Fitting a helical minibinder to an alkyl hydroperoxide reductase

A surface made of leucine, isoleucine, alanine and glycine offers few side-chain hydrogen bonds to guide a partner into place. A binder has to match its shape closely enough to exclude water, while accommodating any polar groups at the edge. Our site, on an alkyl hydroperoxide reductase from Cytophagia, poses this problem: it is largely helical and nonpolar, with arginine, histidine and lysine alongside.

Target sequence: MNSPQTPQNIFPNWIRGLLLAATAYNILWGILIGWFPETFYQWVTETKNAAPSIIEWQGKAVLAMAAAYLACAIHPGKFWYLAFFGALTKLGGGIWFYYTILEQEVGKKGIFHLLMNDAIWIPFFVFIGFRALAYKKAKREMPPEEPA

Starting binder, 63 residues: GPSYEELEDLLEAAVENDDDDGIEAVFIAGLDYIKEQGMSKAEGEPTFKRLFLKATELFFKES

In silico complex, binder last:
Amino acid sequence: MNSPQTPQNIFPNWIRGLLLAATAYNILWGILIGWFPETFYQWVTETKNAAPSIIEWQGKAVLAMAAAYLACAIHPGKFWYLAFFGALTKLGGGIWFYYTILEQEVGKKGIFHLLMNDAIWIPFFVFIGFRALAYKKAKREMPPEEPA
Amino acid sequence: GPSYEELEDLLEAAVENDDDDGIEAVFIAGLDYIKEQGMSKAEGEPTFKRLFLKATELFFKES
Repeated sequence: MNSPQTPQNIFPNWIRGLLLAATAYNILWGILIGWFPETFYQWVTETKNAAPSIIEWQGKAVLAMAAAYLACAIHPGKFWYLAFFGALTKLGGGIWFYYTILEQEVGKKGIFHLLMNDAIWIPFFVFIGFRALAYKKAKREMPPEEPA
Repeated sequence: GPSYEELEDLLEAAVENDDDDGIEAVFIAGLDYIKEQGMSKAEGEPTFKRLFLKATELFFKES
């Protein structure tokens, strides 16, 4: 397919597709964690202990971040900065979960959760965040197209 | 009604033309469709889901 004649987007389409995948992934996990917190907690800690009430709010926060990723995917020129917010919440959330919920005792399911829900997403969000910054800087250093 | 098919066509055209304002407008229209119909949830939710899936398809086509 030939390049379009219109201006290039800040993100190529495959990045926007991955952001939609991140949206769907966070919706799935946000519902599971937020509405089935006992099941999630017992699975991830490999215990039969009751879930702390904070797990439900963790699920709601994961779901809220899905909205942020959706916004970033559909209009990255406006919402590119949410990629950095995503990186920050994944890093901070992962550290919090490791120390507070898992209490530094990771089994296979705890490792799976930290990897698949936090760790693998951080490099992607950092990369696209810096890509967006570089694009915005390059565009500001160009002469204005036309004053009104 | 046929408004979903029109949104899908508009989405495809916006993606092909790198028209992010158009893409945003289609998604906003999809949300307004859900809200305005006061919607039977049976109609509104599947409509938004179809737009989401269509956008995913289009983005991975490498247009």

The binder meets the target with its second and third helices. Helix 2 faces the target's Arg16, Ile74, His75 and Lys78, while helix 3 lies along the target's stretch from Asn13 to Ala24. Each mutant is made from the best design so far, called the parent, and is compared with it. All structures and binding outcomes here come from prediction, and none has been measured.

1. Glu45Val swaps a residue on the binder's helix 3 that has no steady contact with the target. The predicted effect is positive, and this mutant becomes the parent. Valine makes no steady contact in this model either, so the contacts do not explain the gain.

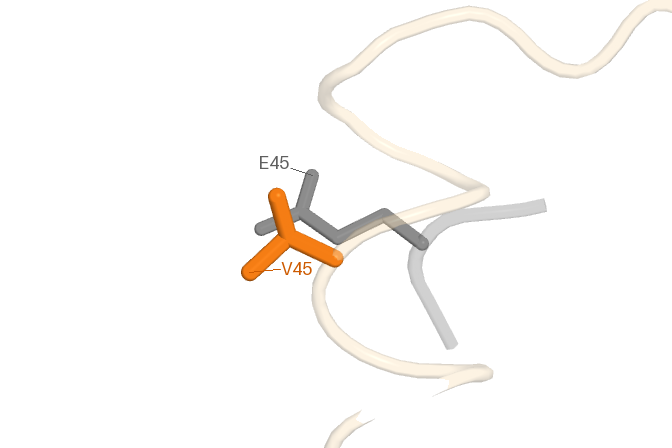
Glu45Val, with the old side chain gray and the new one orange; target residues, blue in close-ups, are too distant to appear here. Here and below, any dashes link polar atoms that lie close in one sampled model; the description keeps to bonds found in a majority of the models.

2. Phe60Tyr adds a hydroxyl to a helix 3 ring that rests against the target's Gly17 and Leu18. The modelled interaction gets much weaker, and the parent stays. Tyrosine still touches Gly17, but exchanges packing against Leu18 for a hydrogen bond to its backbone. That bond probably fails to repay the loss of nonpolar fit and the cost of taking a hydroxyl out of water.

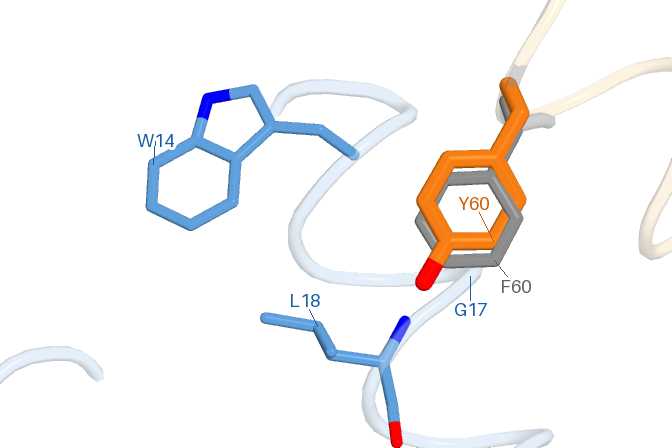
Phe60Tyr beside the target's Trp14, Gly17 and Leu18.

3. Phe59Ala removes the neighbouring ring on helix 3, which spans the target's Asn13, Arg16, Gly17 and Leu20. The swap is predicted to be very damaging and is dropped. Alanine reaches only Arg16, and a new contact between binder Asp20 and target Pro76 does not compensate. A methyl group probably leaves too much of this patch uncovered.

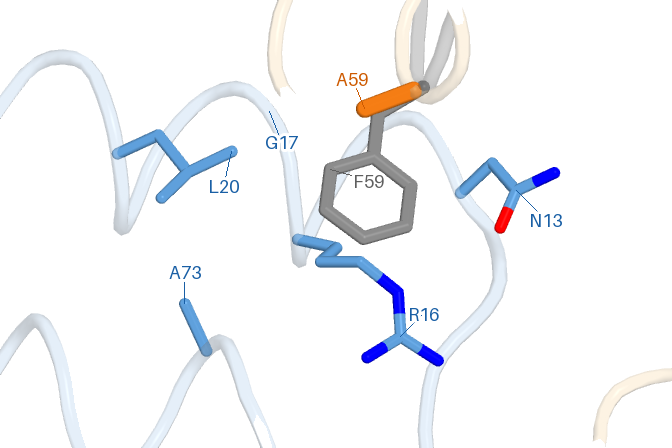
Phe59Ala with the target's Asn13, Arg16, Gly17 and Leu20.

4. Asp21Tyr+Phe59Leu replaces that same ring together with a helix 2 aspartate that hydrogen-bonds to the target's His75. The predicted effect is strongly negative, so neither swap is kept. The binder can no longer be placed reliably on the target. The lost hydrogen bond, the lost ring or both could be responsible.

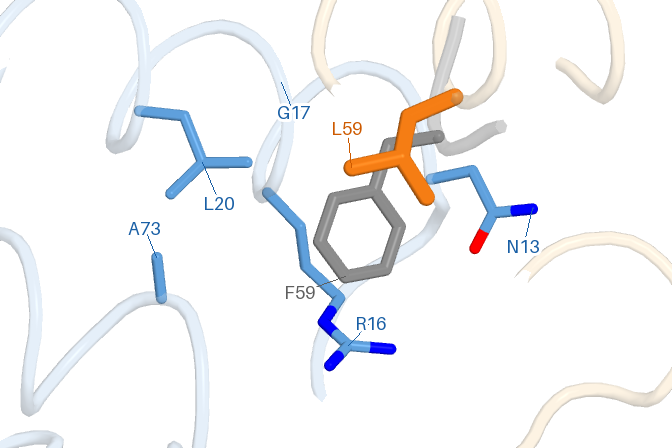
Phe59Leu near the target's Asn13, Arg16, Gly17 and Leu20.

5. Asp18Leu+Glu24Asp changes a binder loop residue that grazes the target's Asn9 and Asn13, and a helix 2 glutamate that lies against target His75 and forms a salt bridge with Lys78. The pair is predicted to be very harmful, and the parent stands. No dependable binding arrangement emerges. Aspartate keeps the charge with a shorter reach, but its effect cannot be separated from that of a leucine in the loop.

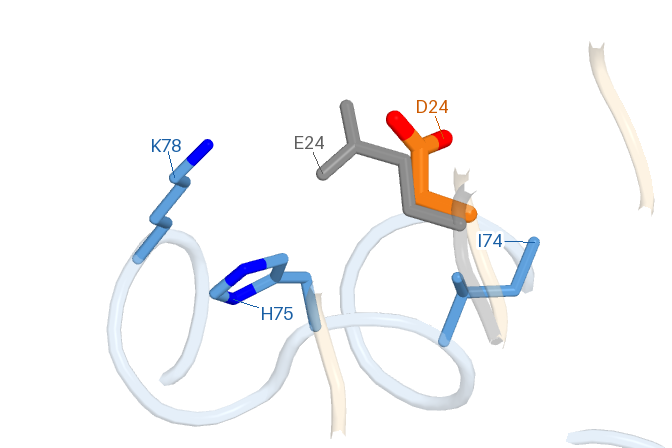
Glu24Asp overlaid on the parent's pose, with the target's Ile74, His75 and Lys78.

6. Asp20Arg reverses the charge of a helix 2 residue that forms a salt bridge with the target's Arg16 and touches His75. The modelled interaction gets far weaker, so Asp20 stays. The mutant's position on the target is uncertain. A likely cause is that an attractive charge pair has become two arginines that repel each other, although the extra bulk may also matter.

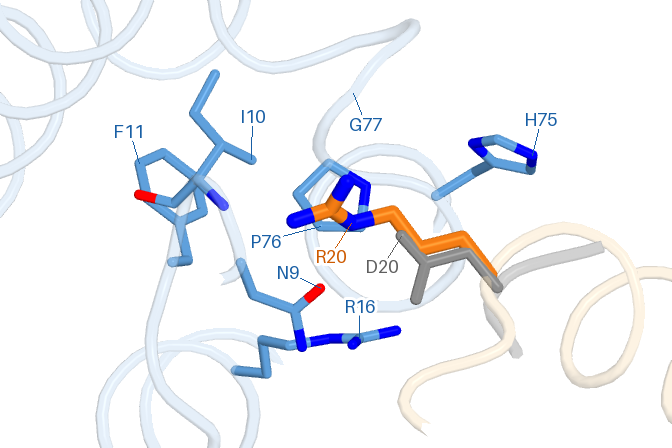
Asp20Arg overlaid on the parent's pose, near the target's Arg16, His75 and Pro76.

7. Phe60Leu puts a branched aliphatic side chain in place of the ring that covers the target's Gly17 and Leu18. This is predicted to be highly damaging and is not carried forward. Leucine keeps the contact with Gly17 but loses Leu18. Since tyrosine also gives up that packing, the position seems to need both the reach and the nonpolar edge of phenylalanine.

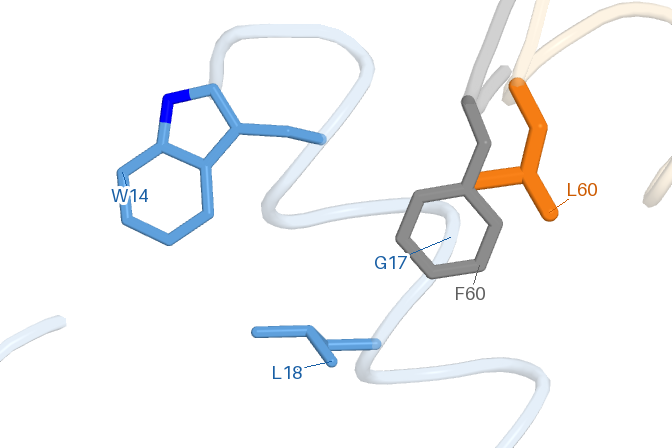
Phe60Leu beside the target's Trp14, Gly17 and Leu18.

8. Ile23Val+Phe59Val shrinks two binder side chains, the helix 2 isoleucine that touches target Ile74 and the helix 3 ring that reaches from target Asn13 to Leu20. The predicted effect is strongly negative, leaving the parent unchanged. There is no trustworthy model of the new contacts. Trimming both helices at once may remove too much nonpolar surface.

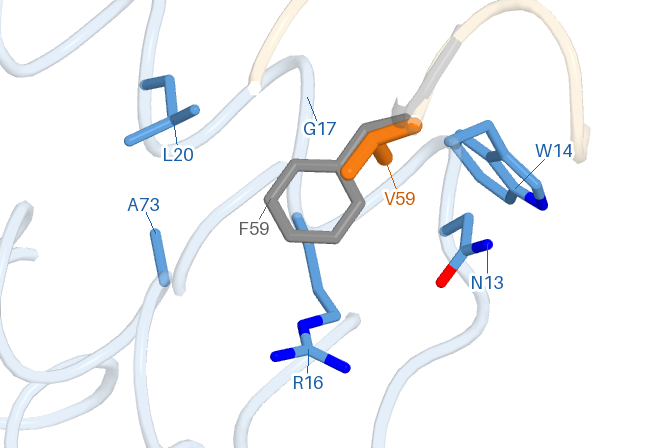
Phe59Val overlaid on the parent's pose, with the target's Asn13, Arg16, Gly17 and Leu20.

9. Gly30Val+Glu62Asn alters a helix 2 glycine with no steady target contact and a helix 3 glutamate that just brushes the target's Asn13. Together the swaps are predicted to be advantageous, and both join Val45 in the new parent. Val30 has no steady contact and Asn62 still only brushes Asn13, so the interface offers no clear explanation. Valine might improve packing within the binder, but neither swap can be credited alone.

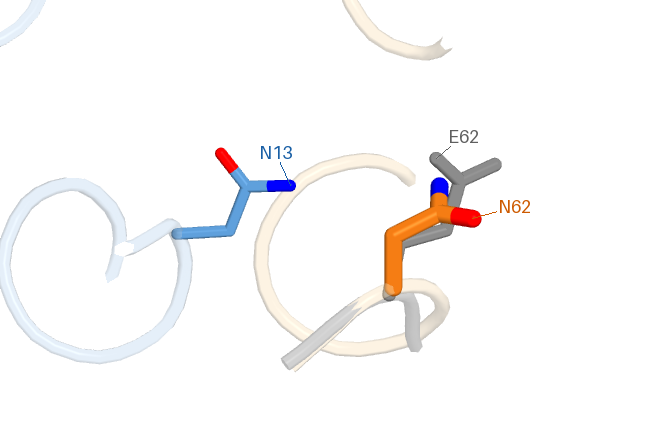
Glu62Asn next to the target's Asn13.

10. Glu24Ile+Phe52Ala removes the binder's acidic partner for target His75 and Lys78, along with a helix 3 ring that contacts target Leu20, Thr23, Ala24 and Leu70. The modelled interaction gets much weaker, and the mutant is set aside. No well-defined complex is predicted. Two parts of the interface change together, so we cannot conclude that either original residue is indispensable.

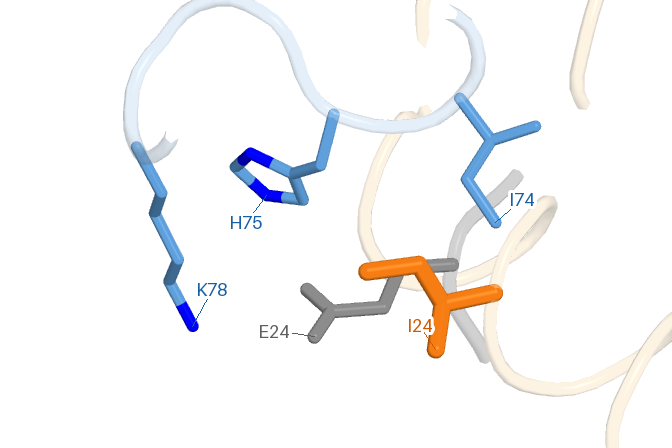
Glu24Ile with the target's Ile74, His75 and Lys78.

11. Ile23Asp+Thr56Phe replaces the binder isoleucine that meets target Ile74 and a helix 3 threonine in faint contact with target Leu20. The combination is predicted to be very harmful and is discarded. The binder's placement is again unreliable. A charge facing Ile74 would be costly to bury, and a ring at binder position 56 could crowd the interface, but both explanations are inferences.

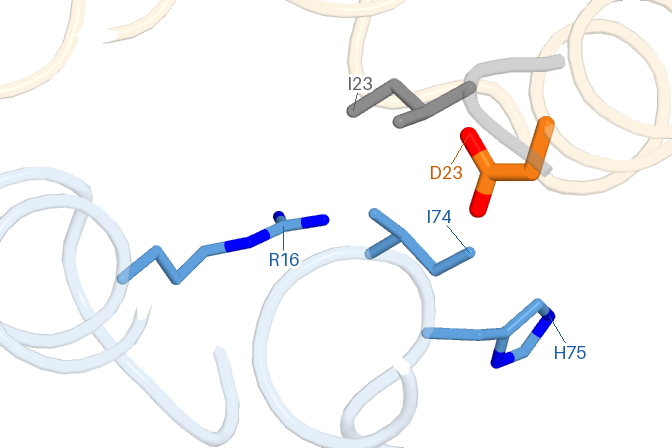
Ile23Asp overlaid on the parent's pose, near the target's Arg16, Ile74 and His75.

12. Glu24Trp+Ala55Tyr introduces two large aromatics. In the parent, Glu24 engages the target's His75 and Lys78, while Ala55 on helix 3 scarcely reaches target Leu20. The predicted effect is negative, and the parent is retained. Trp24 contacts the target's Ala71, Ile74, His75 and Phe79, and Tyr55 contacts Leu20 and Ile74. However, the salt bridge is gone, binder Phe52 loses target Leu20, and binder Phe60 loses target Gly17 and Leu18. The added bulk may gain its contacts by levering helix 3 out of position.

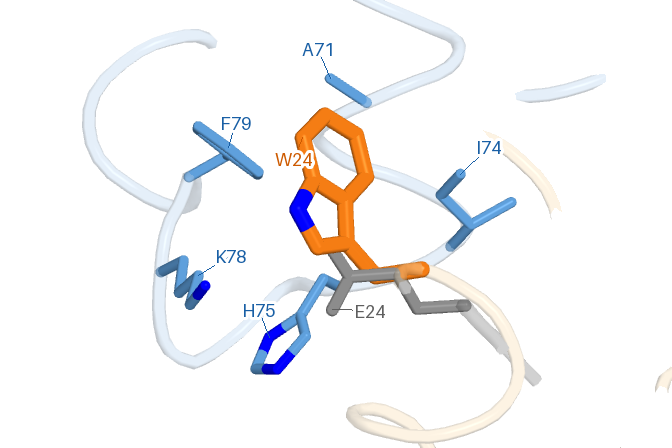
Glu24Trp among the target's Ala71, Ile74, His75, Lys78 and Phe79.

13. Phe59Val, now alone, replaces the ring lying over the target's Asn13, Arg16, Gly17 and Leu20. The modelled interaction gets weaker, so Phe59 stays. Valine keeps all of these partners except Gly17. Elsewhere, binder Glu24 gains target Ile74, while binder Phe60 loses target Leu18, suggesting that Phe59 helps seat its neighbour. The steeper decline in mutant 8 hints at a cost from Ile23Val too, although the parents differ.

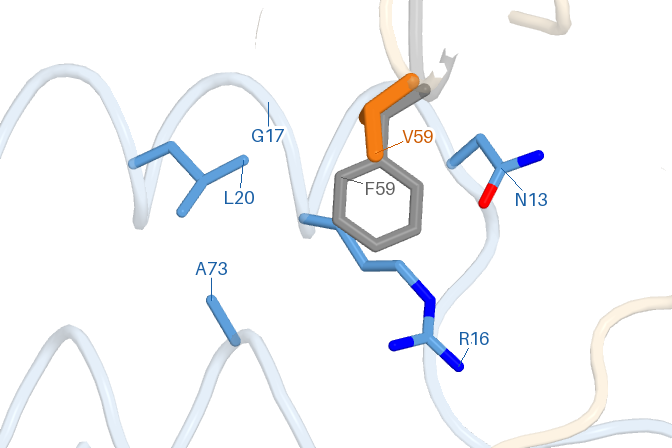
Phe59Val facing the target's Asn13, Arg16, Gly17 and Leu20.

14. Phe27Met exchanges a helix 2 ring that leans on the target's Ile74 for a flexible nonpolar chain. The swap is predicted to be harmful and is not kept. Methionine also touches Ile74, so the contacts alone do not account for the difference. A rigid ring may offer a broader face and lose less freedom on binding.

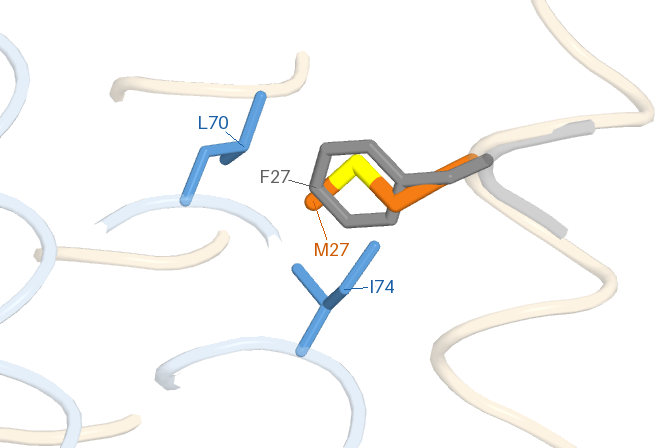
Phe27Met beside the target's Leu70 and Ile74.

15. Phe60Tyr returns in the parent carrying Val30 and Asn62, where the ring still rests on the target's Gly17 and Leu18. Its predicted effect is negative, and phenylalanine remains. This time tyrosine has no steady target contact at all. The two tyrosine models differ in detail, but both suggest that a hydroxyl suits this nonpolar patch poorly.

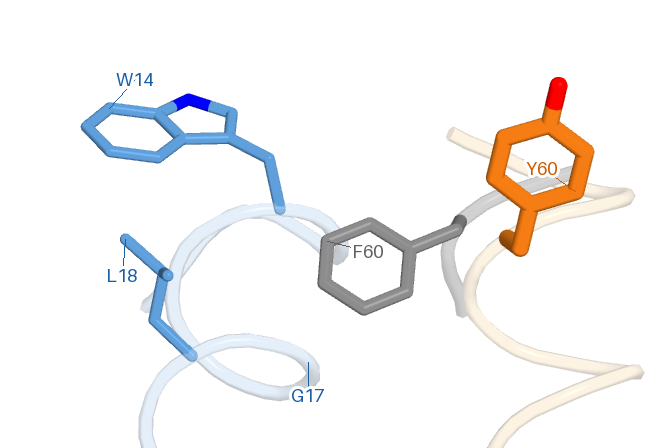
Phe60Tyr with the target's Trp14, Gly17 and Leu18.

16. Asp18Gly+Glu24Val removes two binder charges, the loop aspartate that skims target Asn9 and Asn13 and the glutamate that meets target His75 and Lys78. The pair is predicted to be tolerated, with essentially no change, and the parent stays. Gly18 has no steady contact, Val24 sits against the target's Ile74 and His75, and binder Phe60 gains target Trp14. The salt bridge to Lys78 thus appears dispensable here, perhaps because nonpolar packing replaces it.

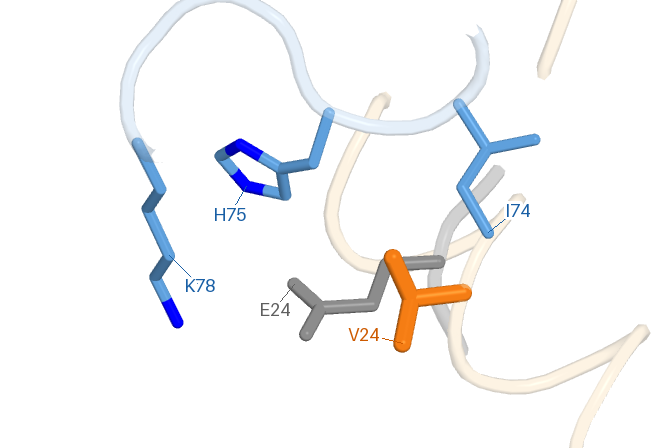
Glu24Val near the target's Ile74, His75 and Lys78.

17. Phe52Thr puts a small, branched residue in place of the helix 3 ring that touches the target's Leu20, Thr23, Ala24 and Leu70. The modelled interaction gets stronger, making this mutant the parent. Threonine keeps Leu20, Thr23 and Ala24, while binder Phe27 picks up target Leu70 and binder Phe48 reaches target Ile27. The target's His75 loses its contacts with binder Asp20 and Asp21, and its packing with binder Glu24 gives way to a hydrogen bond. The smaller side chain probably lets the helices settle so that neighbouring rings can engage.

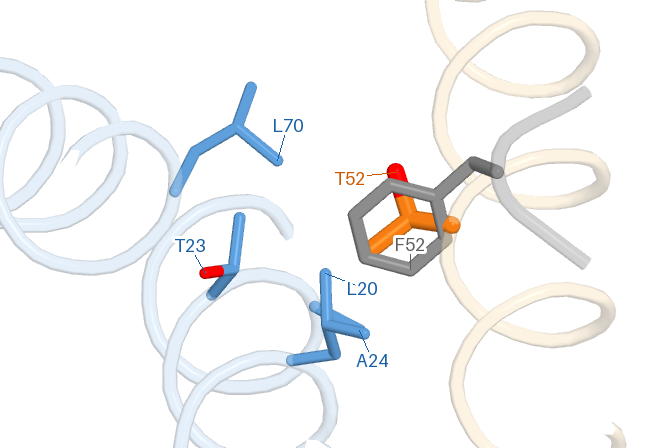
Phe52Thr with the target's Leu20, Thr23, Ala24 and Leu70.

18. Asp20Gln+Phe59Asp neutralizes the binder's salt-bridge partner for target Arg16 and puts an acid in place of the ring that now covers target Asn13, Arg16 and Leu20. The result is predicted to be severely damaging, and neither swap is adopted. No reliable complex is obtained. The individual effects cannot be separated, but the outcome agrees with the earlier single swaps at both positions.

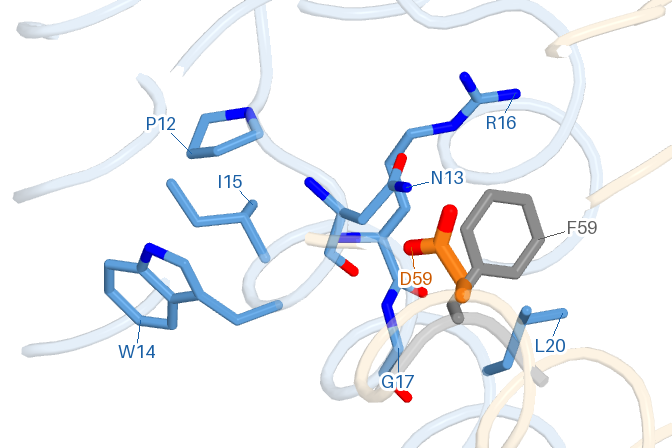
Phe59Asp overlaid on the parent's pose, near the target's Asn13, Arg16, Gly17 and Leu20.

The best design of the series is mutant 17, which carries Gly30Val+Glu45Val+Phe52Thr+Glu62Asn. Its predicted interaction is much stronger than that of the starting binder, and its interface is modelled with confidence.

Final sequence: GPSYEELEDLLEAAVENDDDDGIEAVFIAVLDYIKEQGMSKAEGVPTFKRLTLKATELFFKNS

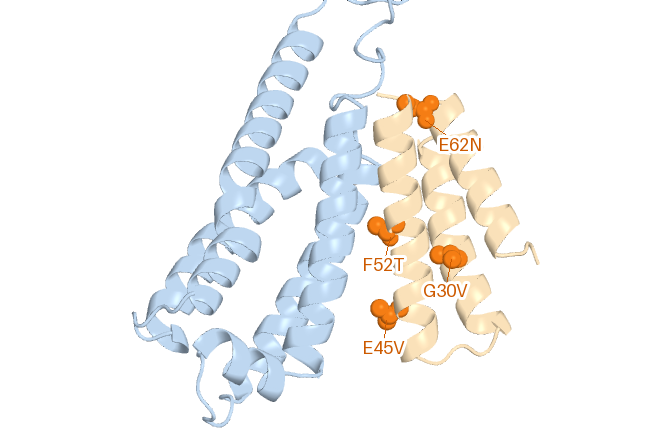
The final complex, with the target pale blue, the binder pale orange and the side chains that differ from the start as orange spheres.

What does this target want from a binder? The predictions favor a mostly nonpolar face on helix 3, anchored by two phenylalanines. Binder Phe59 covers the target's Asn13, Arg16 and Leu20, and binder Phe60 covers its Trp14, Gly17 and Leu18. At binder position 52 they prefer a compact threonine to the ring. Around it in the final model, the binder's Phe48, Lys49, Leu53 and Ala55 add packing, and its Val45 now reaches target Ile31. Binder Thr56, Asn62 and Ser63 make hydrogen bonds involving backbone atoms with target Ala21, Asn13 and Trp14, respectively. Val30 and Asn62 are supported only as a pair.

On helix 2, the predictions favor Asp20 opposite the target's Arg16 and Phe27 against its Leu70 and Ile74. Keeping binder Ile23 beside Ile74 also looks sensible, though the evidence comes only from double swaps, while binder position 24 appears able to take glutamate or valine. The changes predicted to weaken binding, and so the ones to avoid, are an arginine facing the target's Arg16, smaller side chains at binder position 59, tyrosine or leucine at 60, methionine at 27, and large aromatics at 24 and 55 together.